Scientist: The lone cysteine of RuvA, a Holliday junction branch migration subunit from Pseudomonadota, lies in the site this minibinder covers.

The target sequence is: MIGWLSGTVRELDPAGLVIVESGGVGYEIALSLQTLCKLKQGQKAELSIHTYVREDQITLFGFANSAERKLFRKLNTVSGIGARMALNLMSGMSTDELVNAIESSDDIAIARTPGIGKRTAQRLIIELQGKLDAGTTSGGAAISSSNEDVRSALTNLGYKPAQIDAALKKVEPADFETMFRNTLKALG

The starting binder is: SPPEREFKRDLRELIALLERGEHEKVDFSKMPAVAGFREFVKKWAEFDPKFRRIAIGYLKRLLQ

Here is the predicted structure of the unmutated complex.
Amino acid sequence: MIGWLSGTVRELDPAGLVIVESGGVGYEIALSLQTLCKLKQGQKAELSIHTYVREDQITLFGFANSAERKLFRKLNTVSGIGARMALNLMSGMSTDELVNAIESSDDIAIARTPGIGKRTAQRLIIELQGKLDAGTTSGGAAISSSNEDVRSALTNLGYKPAQIDAALKKVEPADFETMFRNTLKALG
Amino acid sequence: SPPEREFKRDLRELIALLERGEHEKVDFSKMPAVAGFREFVKKWAEFDPKFRRIAIGYLKRLLQ
């Protein structure tokens, strides 16, 4: 089971596959477009990995951080959403935009993803709404990285970085929901 | 589905602008279904030509 990989980007492919070399082995990793655009051929990359095992294949799915991997795993639990469809969702929307669409019941935005109909989009919302804060934060509750997650959410809402930074200084470290709510109050 | 058709329509226009080197002309108010690519388009000028070709290929696969 591969959960994390550090290596040199050797090859990039239009199908969203990357070859990352580590220890003389080239690993083929499937990425969203959002993650792919953060990589450069010839440079070092560090990826959170979801290992998908079938009887006749092993597929590695790569993410920029553990929060994105957790989001992928939650999307993949929804009936009718396979691994490829989960990557397509994460390719057409940023992590913040996808989370916001789920939490605001924006089934139209979700149904834009090829292969996702209205019923599947609504099921995704019903099954995941209210459950993403605990599963999508970087490093989970044991790691106090909520500042970064709150900053991302507020940027998606249209606040400027300087406003966000000033508000975050007034808020004590806590879980994501508490920090987000308190930071939003500080912005008001 | 109508949302998927709007996405593909807007995506085709985005791809055409990027292939012509006209990323600065991308106006998401006129192609709202692909607004999720806003950050990607902002970074477009920083991509080298090989990566730009790869990224276009990826976008084209979303049309399938």
């Amino acid at each position: 089971m591969i959960g994390w990989l550090s290596g040199t980007v050797r090859e990039l492919d239009p199908a969203g596959l990357v070859i990352v070399e580590s220890g003389g082995v080239g690993y083929e990793i499937a990425l969203s477009l959002q993650t792919l655009c953060k990589l450069k051929q010839g440079q070092k990359a560090e990826l959170s990995i979801h290992t998908y095992v079938r009887e006749d294949q092993i597929t590695l799915f790569g993410f920029a951080n553990s929060a994105e991997r957790k989001l992928f795993r939650k999307l993949n639990t929804v009936s009718g959403i396979g691994a490829r469809m989960a990557l397509n969702l994460m390719s057409g929307m940023s992590t913040d935009e996808l989370v916001n669409a789920i939490e605001s019941s924006d089934d139209i935005a979700i149904a834009r993803t090829p292969g996702i109909g209205k019923r599947t989009a609504q099921r995704l919302i019903i099954e995941l709404q209210g459950k993403l804060d605990a599963g999508t934060t970087s490093g989970g509750a044991a790691i106090s990285s909520s500042n970064e997650d709150v900053r991302s959410a507020l940027t998606n809402l249209g606040y400027k970085p300087a406003q966000i930074d000033a508000a975050l200084k007034k808020v004590e470290p806590a879980d994501f929901e508490t920090m987000f709510r308190n930071t939003l109050k500080a912005l008001g | 589905s109508p949302p998927e058709r709007e996405f593909k329509r807007d995506l085709r226009e985005l791809i055409a602008l990027l292939e012509r080197g006209e990323h600065e002309k991308v106006d998401f108010s006129k192609m709202p279904a692909v607004a999720g690519f806003r950050e990607f388009v902002k970074k477009w000028a920083e991509f080298d030509p090989k990566f730009r070709r790869i990224a276009i290929g990826y976008l084209k696969r979303l049309l399938q």

How do they meet?

Colleague: Every structure and binding effect here is computed, not measured. The binder's second and third helices cover a hydrophobic patch around that cysteine, target Cys37, and nearby Leu33. Its first helix rests against target Arg112 and Pro114. Each candidate is compared with the working design, the best so far.

Scientist: What comes of swapping binder phenylalanine 37 to asparagine and lysine 43 to aspartate?

Colleague: Predicted binding is reduced. Phe37, in a loop, originally lies against target Leu33, Ser91 and Gly92, while Lys43 in the second helix grazes target Lys38. The candidate has no reliable pose, so its new contacts are unknown.

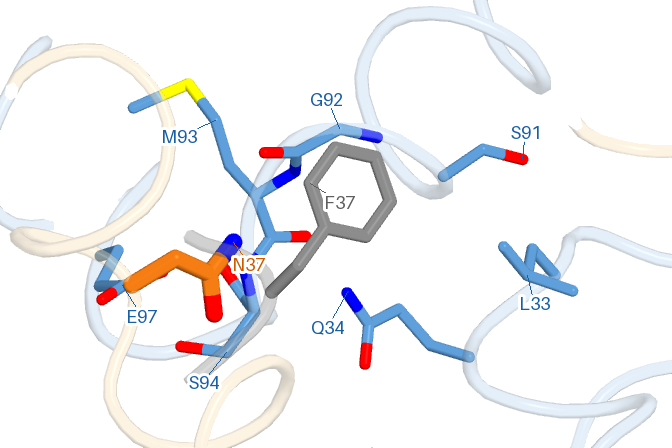
Phenylalanine 37 to asparagine is overlaid on the earlier pose near target Leu33, Ser91 and Gly92, with the old side chain gray, the new one orange and target residues blue. Throughout, dashed lines are the polar contacts of just the one model drawn; the text follows the consensus of the predictions, so the two can differ.

Scientist: And phenylalanine 7 to leucine with phenylalanine 51 to serine?

Colleague: This pair also reduces predicted binding. Phe7 in the first helix covers target Arg112 and Pro114, and Phe51 in the third meets target Leu12, Leu36 and Cys37. Smaller side chains plausibly give up packing at both patches, but the candidate cannot be placed with confidence.

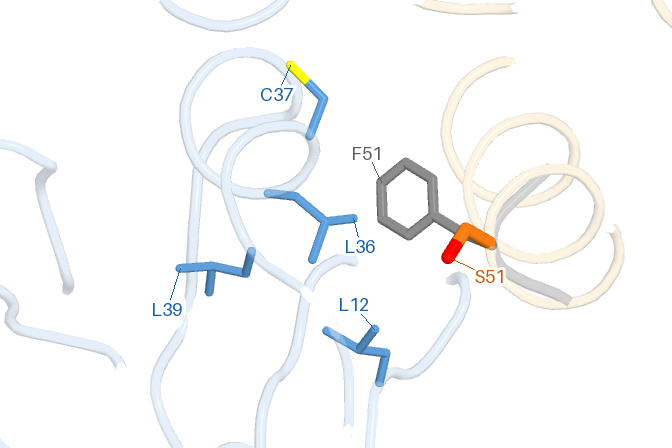
Phenylalanine 51 to serine is overlaid on the earlier pose near target Leu12, Leu36 and Cys37.

Scientist: What about lysine 43 to tyrosine with alanine 55 to phenylalanine?

Colleague: Predicted binding is reduced, so the start remains the working design. Lys43 only brushes target Lys38, as does Ala55, in the third helix, with target Leu33. The added rings might crowd the interface, though no dependable pose shows that.

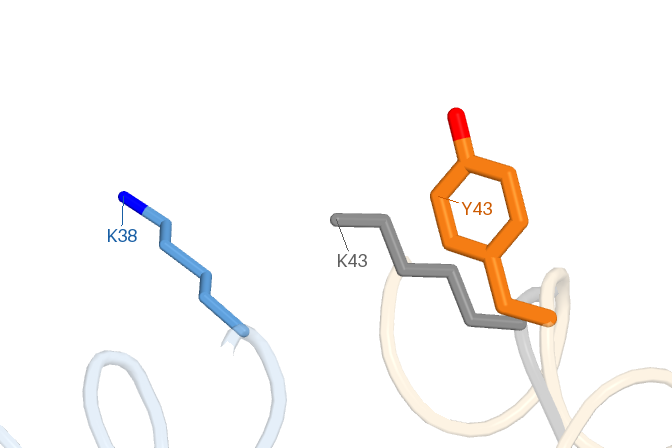
Lysine 43 to tyrosine is overlaid on the earlier pose beside target Lys38.

Scientist: How does alanine 55 to valine fare?

Colleague: Predicted binding is greatly improved, and this becomes the working design. Where alanine hardly reaches the target, valine nestles against its Cys37, probably filling a small hydrophobic gap. Binder Phe40 gains target Leu33 and binder Ile54 gains target Asp13, while binder Phe37 and Phe47 lose target Ser91 and Cys37, respectively.

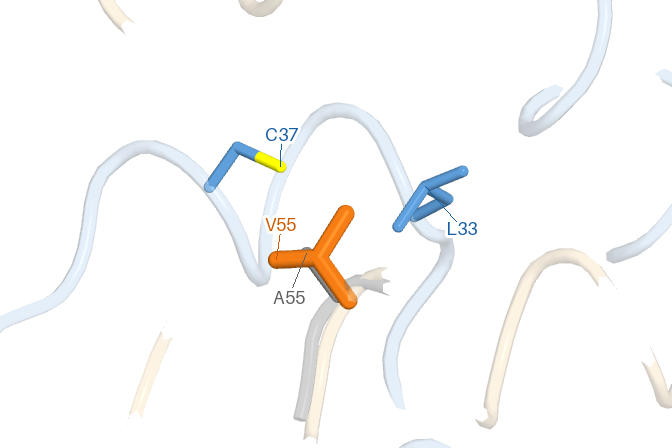
Alanine 55 to valine is shown with target Leu33 and Cys37.

Scientist: What happens with phenylalanine 40 to isoleucine and leucine 62 to phenylalanine?

Colleague: Together they improve predicted binding, and both carry forward. Ile40, in the second helix, keeps the old ring's contacts with target Leu33 and Cys37. In the third helix, Leu62 meets target Asn88, whereas Phe62 also reaches Ser91 and Pro114. Binder Phe47 regains target Cys37. This candidate alone cannot tell us which swap helps.

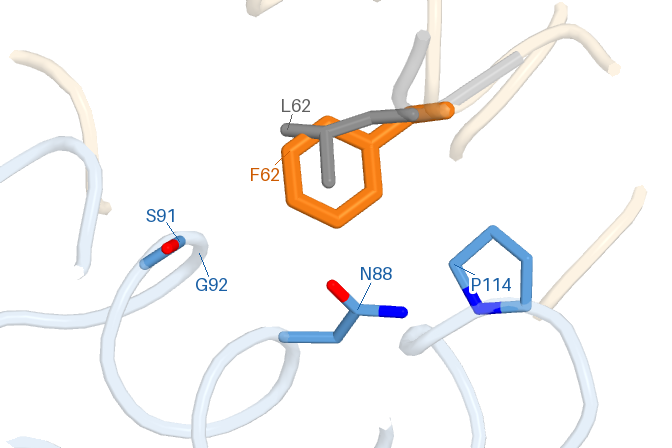
Leucine 62 to phenylalanine appears beside target Asn88, Ser91 and Pro114.

Scientist: And proline 3 to lysine with phenylalanine 62 to valine?

Colleague: Predicted binding is sharply reduced. In the first helix, Lys3 retains proline's contacts with target Ile108 and Arg112 but loses Ala111. Val62 only skims target Asn88 and Pro114. Hydrogen bonds rearrange elsewhere, and thinner packing at either position could be responsible.

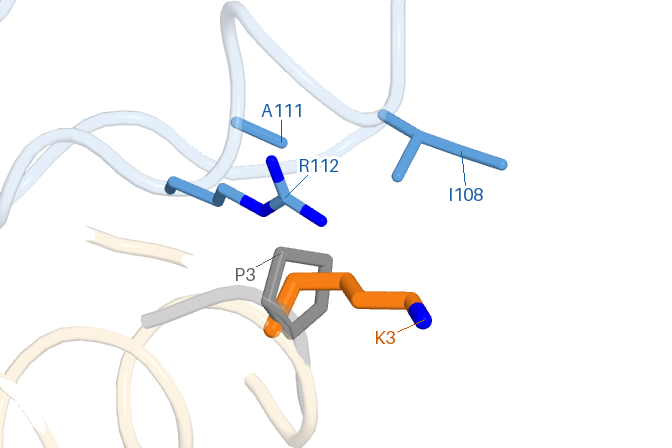
Proline 3 to lysine is shown with target Ile108, Ala111 and Arg112.

Scientist: What does glycine 36 to asparagine do?

Colleague: It greatly reduces predicted binding. This loop glycine makes a backbone hydrogen bond to target Gln34. Asparagine instead bonds to the backbone of target Ser91 and Gly92 and lies against Gly92, Met93 and Glu97. Those added contacts don't explain the result; perhaps the loop needs a backbone shape that glycine adopts more easily.

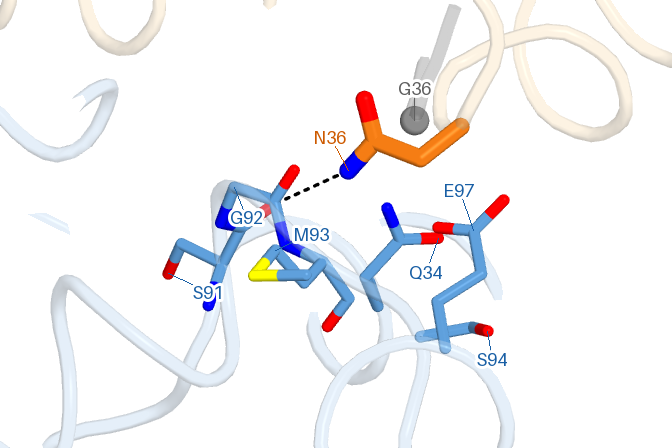
Glycine 36 to asparagine appears among target Gln34, Ser91, Gly92 and Glu97.

Scientist: How about phenylalanine 37 to glutamine?

Colleague: Predicted binding is essentially unchanged, and Phe37 stays. The ring's packing against target Leu33 and Gly92 gives way to hydrogen bonds with target Gln34 and the backbone of Ser91. These polar contacts seem to compensate.

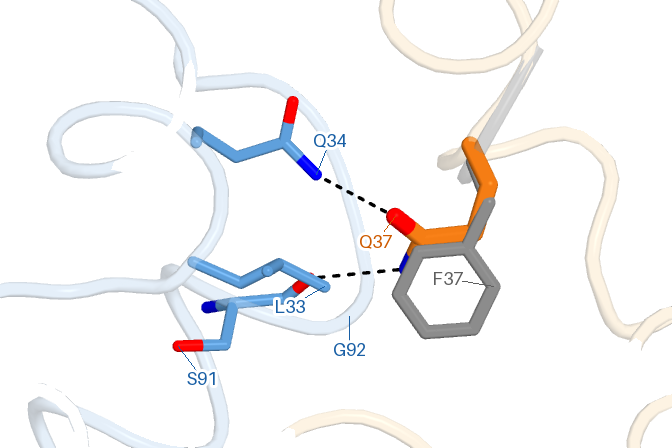
Phenylalanine 37 to glutamine is shown with target Leu33, Gln34, Ser91 and Gly92.

Scientist: And isoleucine 40 to threonine?

Colleague: That brings a large reduction in predicted binding. Threonine keeps target Cys37 but loses Leu33. Binder Val55 also parts from target Cys37, and binder Pro3 from target Ile108. A smaller, polar side chain probably covers this greasy patch poorly.

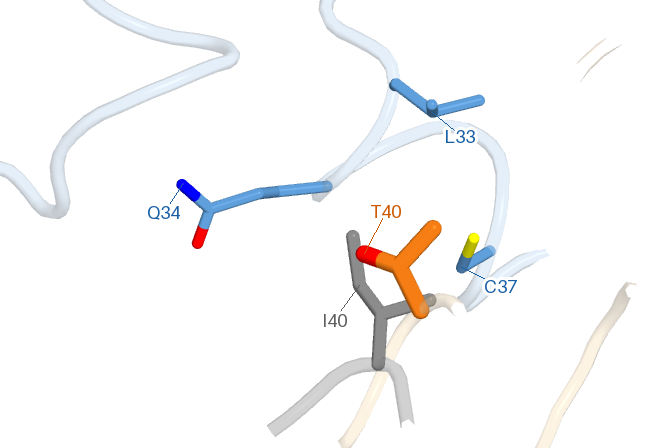
Isoleucine 40 to threonine appears beside target Leu33, Gln34 and Cys37.

Scientist: What follows from serine 1 to isoleucine with proline 32 to tyrosine?

Colleague: Predicted binding is strongly reduced. Both sit in loops, Ser1 grazing target Ala111 and Pro32 target Arg112, and neither replacement makes a lasting contact. The contacts explain little here, though losing proline's rigidity might unsettle its loop.

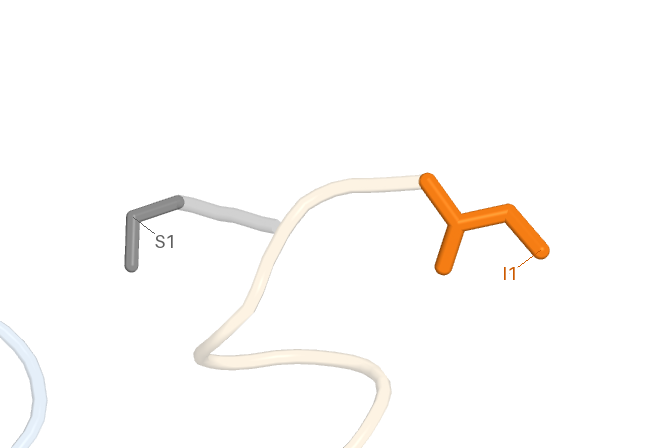
Serine 1 to isoleucine is shown with the old binder overlaid on the new pose and no target residue close enough to draw.

Scientist: What about leucine 14 to methionine with leucine 59 to methionine?

Colleague: Predicted binding is improved, and both join the working design. Position 14, in the first helix, has no steady contact with the target either way. Position 59, in the third, touches target Leu33 before and after. Flexible methionine may fit better there or within the binder, but the contacts don't reveal which swap matters.

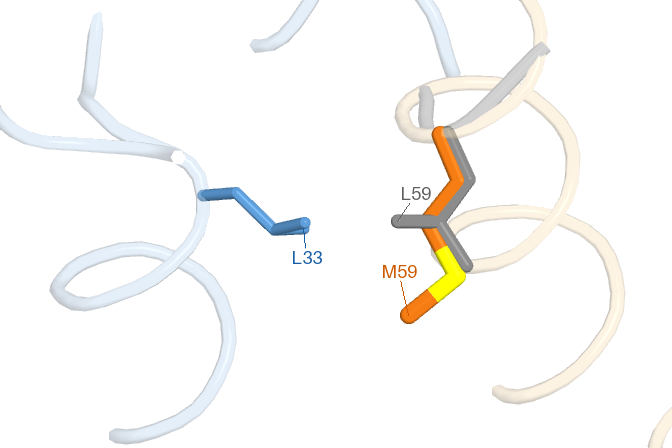
Leucine 59 to methionine appears next to target Leu33.

Scientist: How does phenylalanine 62 to leucine fare?

Colleague: It leaves predicted binding about the same, so Phe62 is kept. Leucine holds target Asn88 while giving up Ser91 and Pro114. The ring's extra reach therefore seems dispensable, suggesting that Ile40 supplies the gain when those two arrive together.

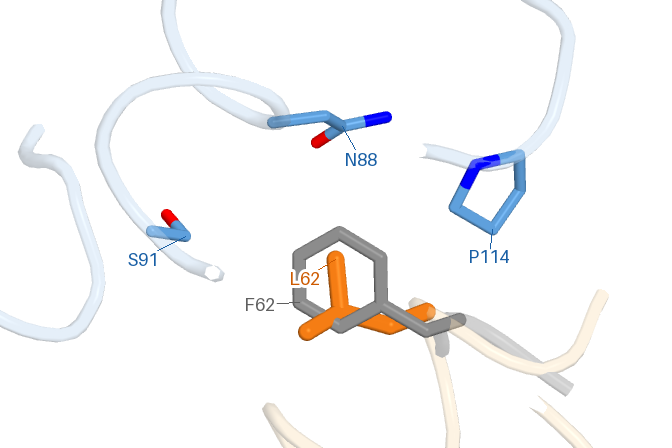
Phenylalanine 62 to leucine is shown with target Asn88, Ser91 and Pro114.

Scientist: And phenylalanine 7 to glutamate with tyrosine 58 to glutamine?

Colleague: Predicted binding is greatly reduced. Tyr58, in the third helix, lies against target Ala15, Gly16, Ser32, Leu33 and Leu36, hydrogen bonding to Ser91 and the backbone of Leu31 and Leu33. Glutamine keeps only the packing on target Gly16 and Leu33, bonding instead to the backbone of Pro14 and Ala15. Binder Glu7 retains target Arg112 but loses Pro114. The binder shifts and its Pro3 comes away, and either swap could contribute.

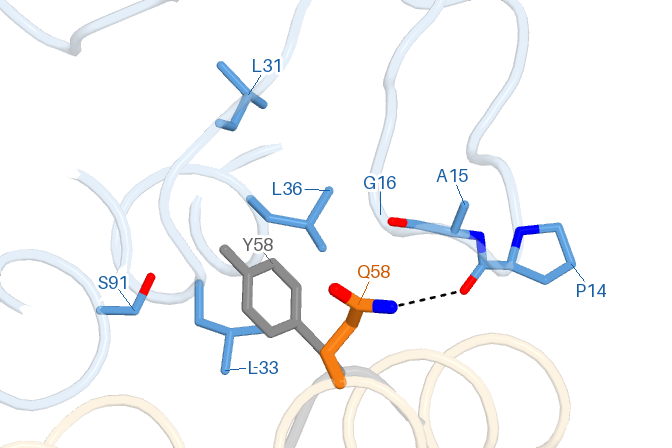
Tyrosine 58 to glutamine appears among target Pro14, Ala15, Leu31, Leu33 and Ser91.

Scientist: What does alanine 35 to isoleucine do?

Colleague: It reduces predicted binding by a wide margin. Either residue in this loop merely brushes target Glu97. However, binder Pro3 loses target Ile108, and binder Glu4 and Lys8 lose target Pro114, so the extra bulk may displace the first helix.

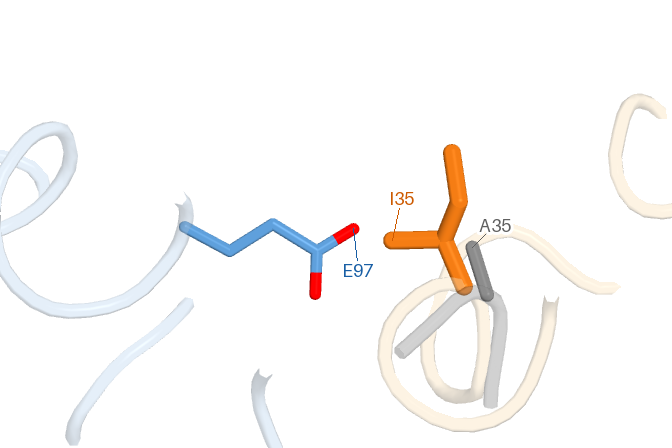
Alanine 35 to isoleucine is shown near target Glu97.

Scientist: And lysine 43 to aspartate by itself?

Colleague: Predicted binding holds roughly level, and Lys43 stays. In the working design, lysine hydrogen bonds to the backbone of target Cys37. Aspartate makes no steady contact, but a new salt bridge between binder Arg38 and target Glu97 may compensate. This points to Asn37 as the likelier trouble in the earlier pair, although the surrounding design differs.

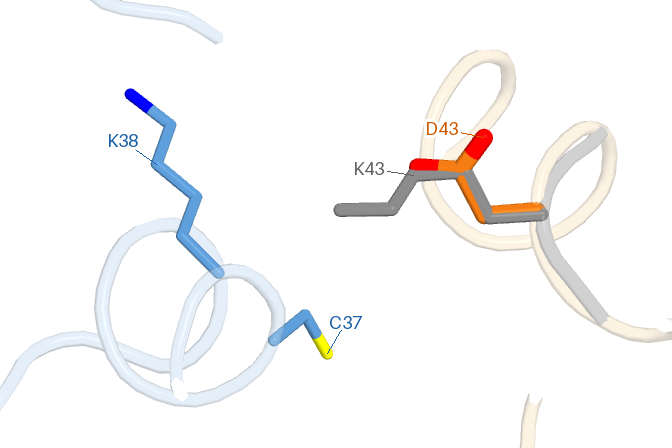
Lysine 43 to aspartate appears beside target Cys37 and Lys38.

Scientist: What happens with valine 55 to phenylalanine?

Colleague: Predicted binding is reduced. The ring reaches target Leu33 and Leu36 as well as Cys37, but other contacts suffer. Binder Phe51 loses target Cys37, binder Phe37 loses target Gly92, and binder Tyr58 trades its hydrogen bond to the backbone of target Leu33 for one with Pro14. The space apparently suits something larger than alanine but smaller than phenylalanine.

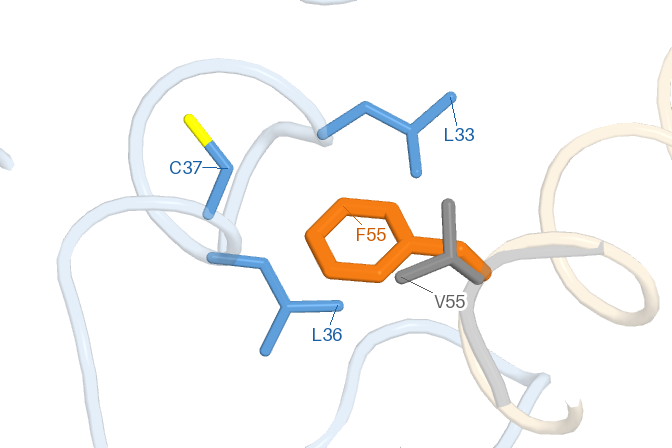
Valine 55 to phenylalanine is shown with target Leu33, Leu36 and Cys37.

Scientist: Which design comes out best overall?

Colleague: The one carrying Met14, Ile40, Val55, Met59 and Phe62. Its predicted binding is greatly improved over the start, and its interface is modelled with confidence.

Its sequence is: SPPEREFKRDLREMIALLERGEHEKVDFSKMPAVAGFREIVKKWAEFDPKFRRIVIGYMKRFLQ

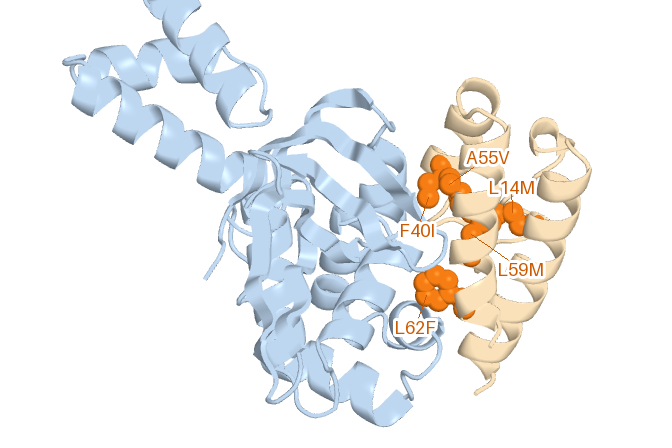
The whole final complex shows the target in pale blue and the binder in pale orange, with side chains that differ from the start as orange spheres.

Scientist: So what does this target want from a binder?

Colleague: The predictions favor well-fitted hydrophobic cover over target Leu33 and Cys37, most clearly from valine at binder position 55 and a nonpolar residue such as isoleucine at 40. Methionines at 14 and 59 are favored as a pair. Binder Phe51 and the hydrogen-bonding ring of Tyr58 extend that cover, while Pro3 and Phe7 hold the patch around target Arg112, though the evidence for these comes only from paired swaps.

Other binder positions allow some choice: phenylalanine or glutamine at 37, lysine or aspartate at 43, and phenylalanine or leucine at 62. The predictions favor keeping Ala35 and Gly36 small, and avoiding threonine at 40 or a bulky ring at 55.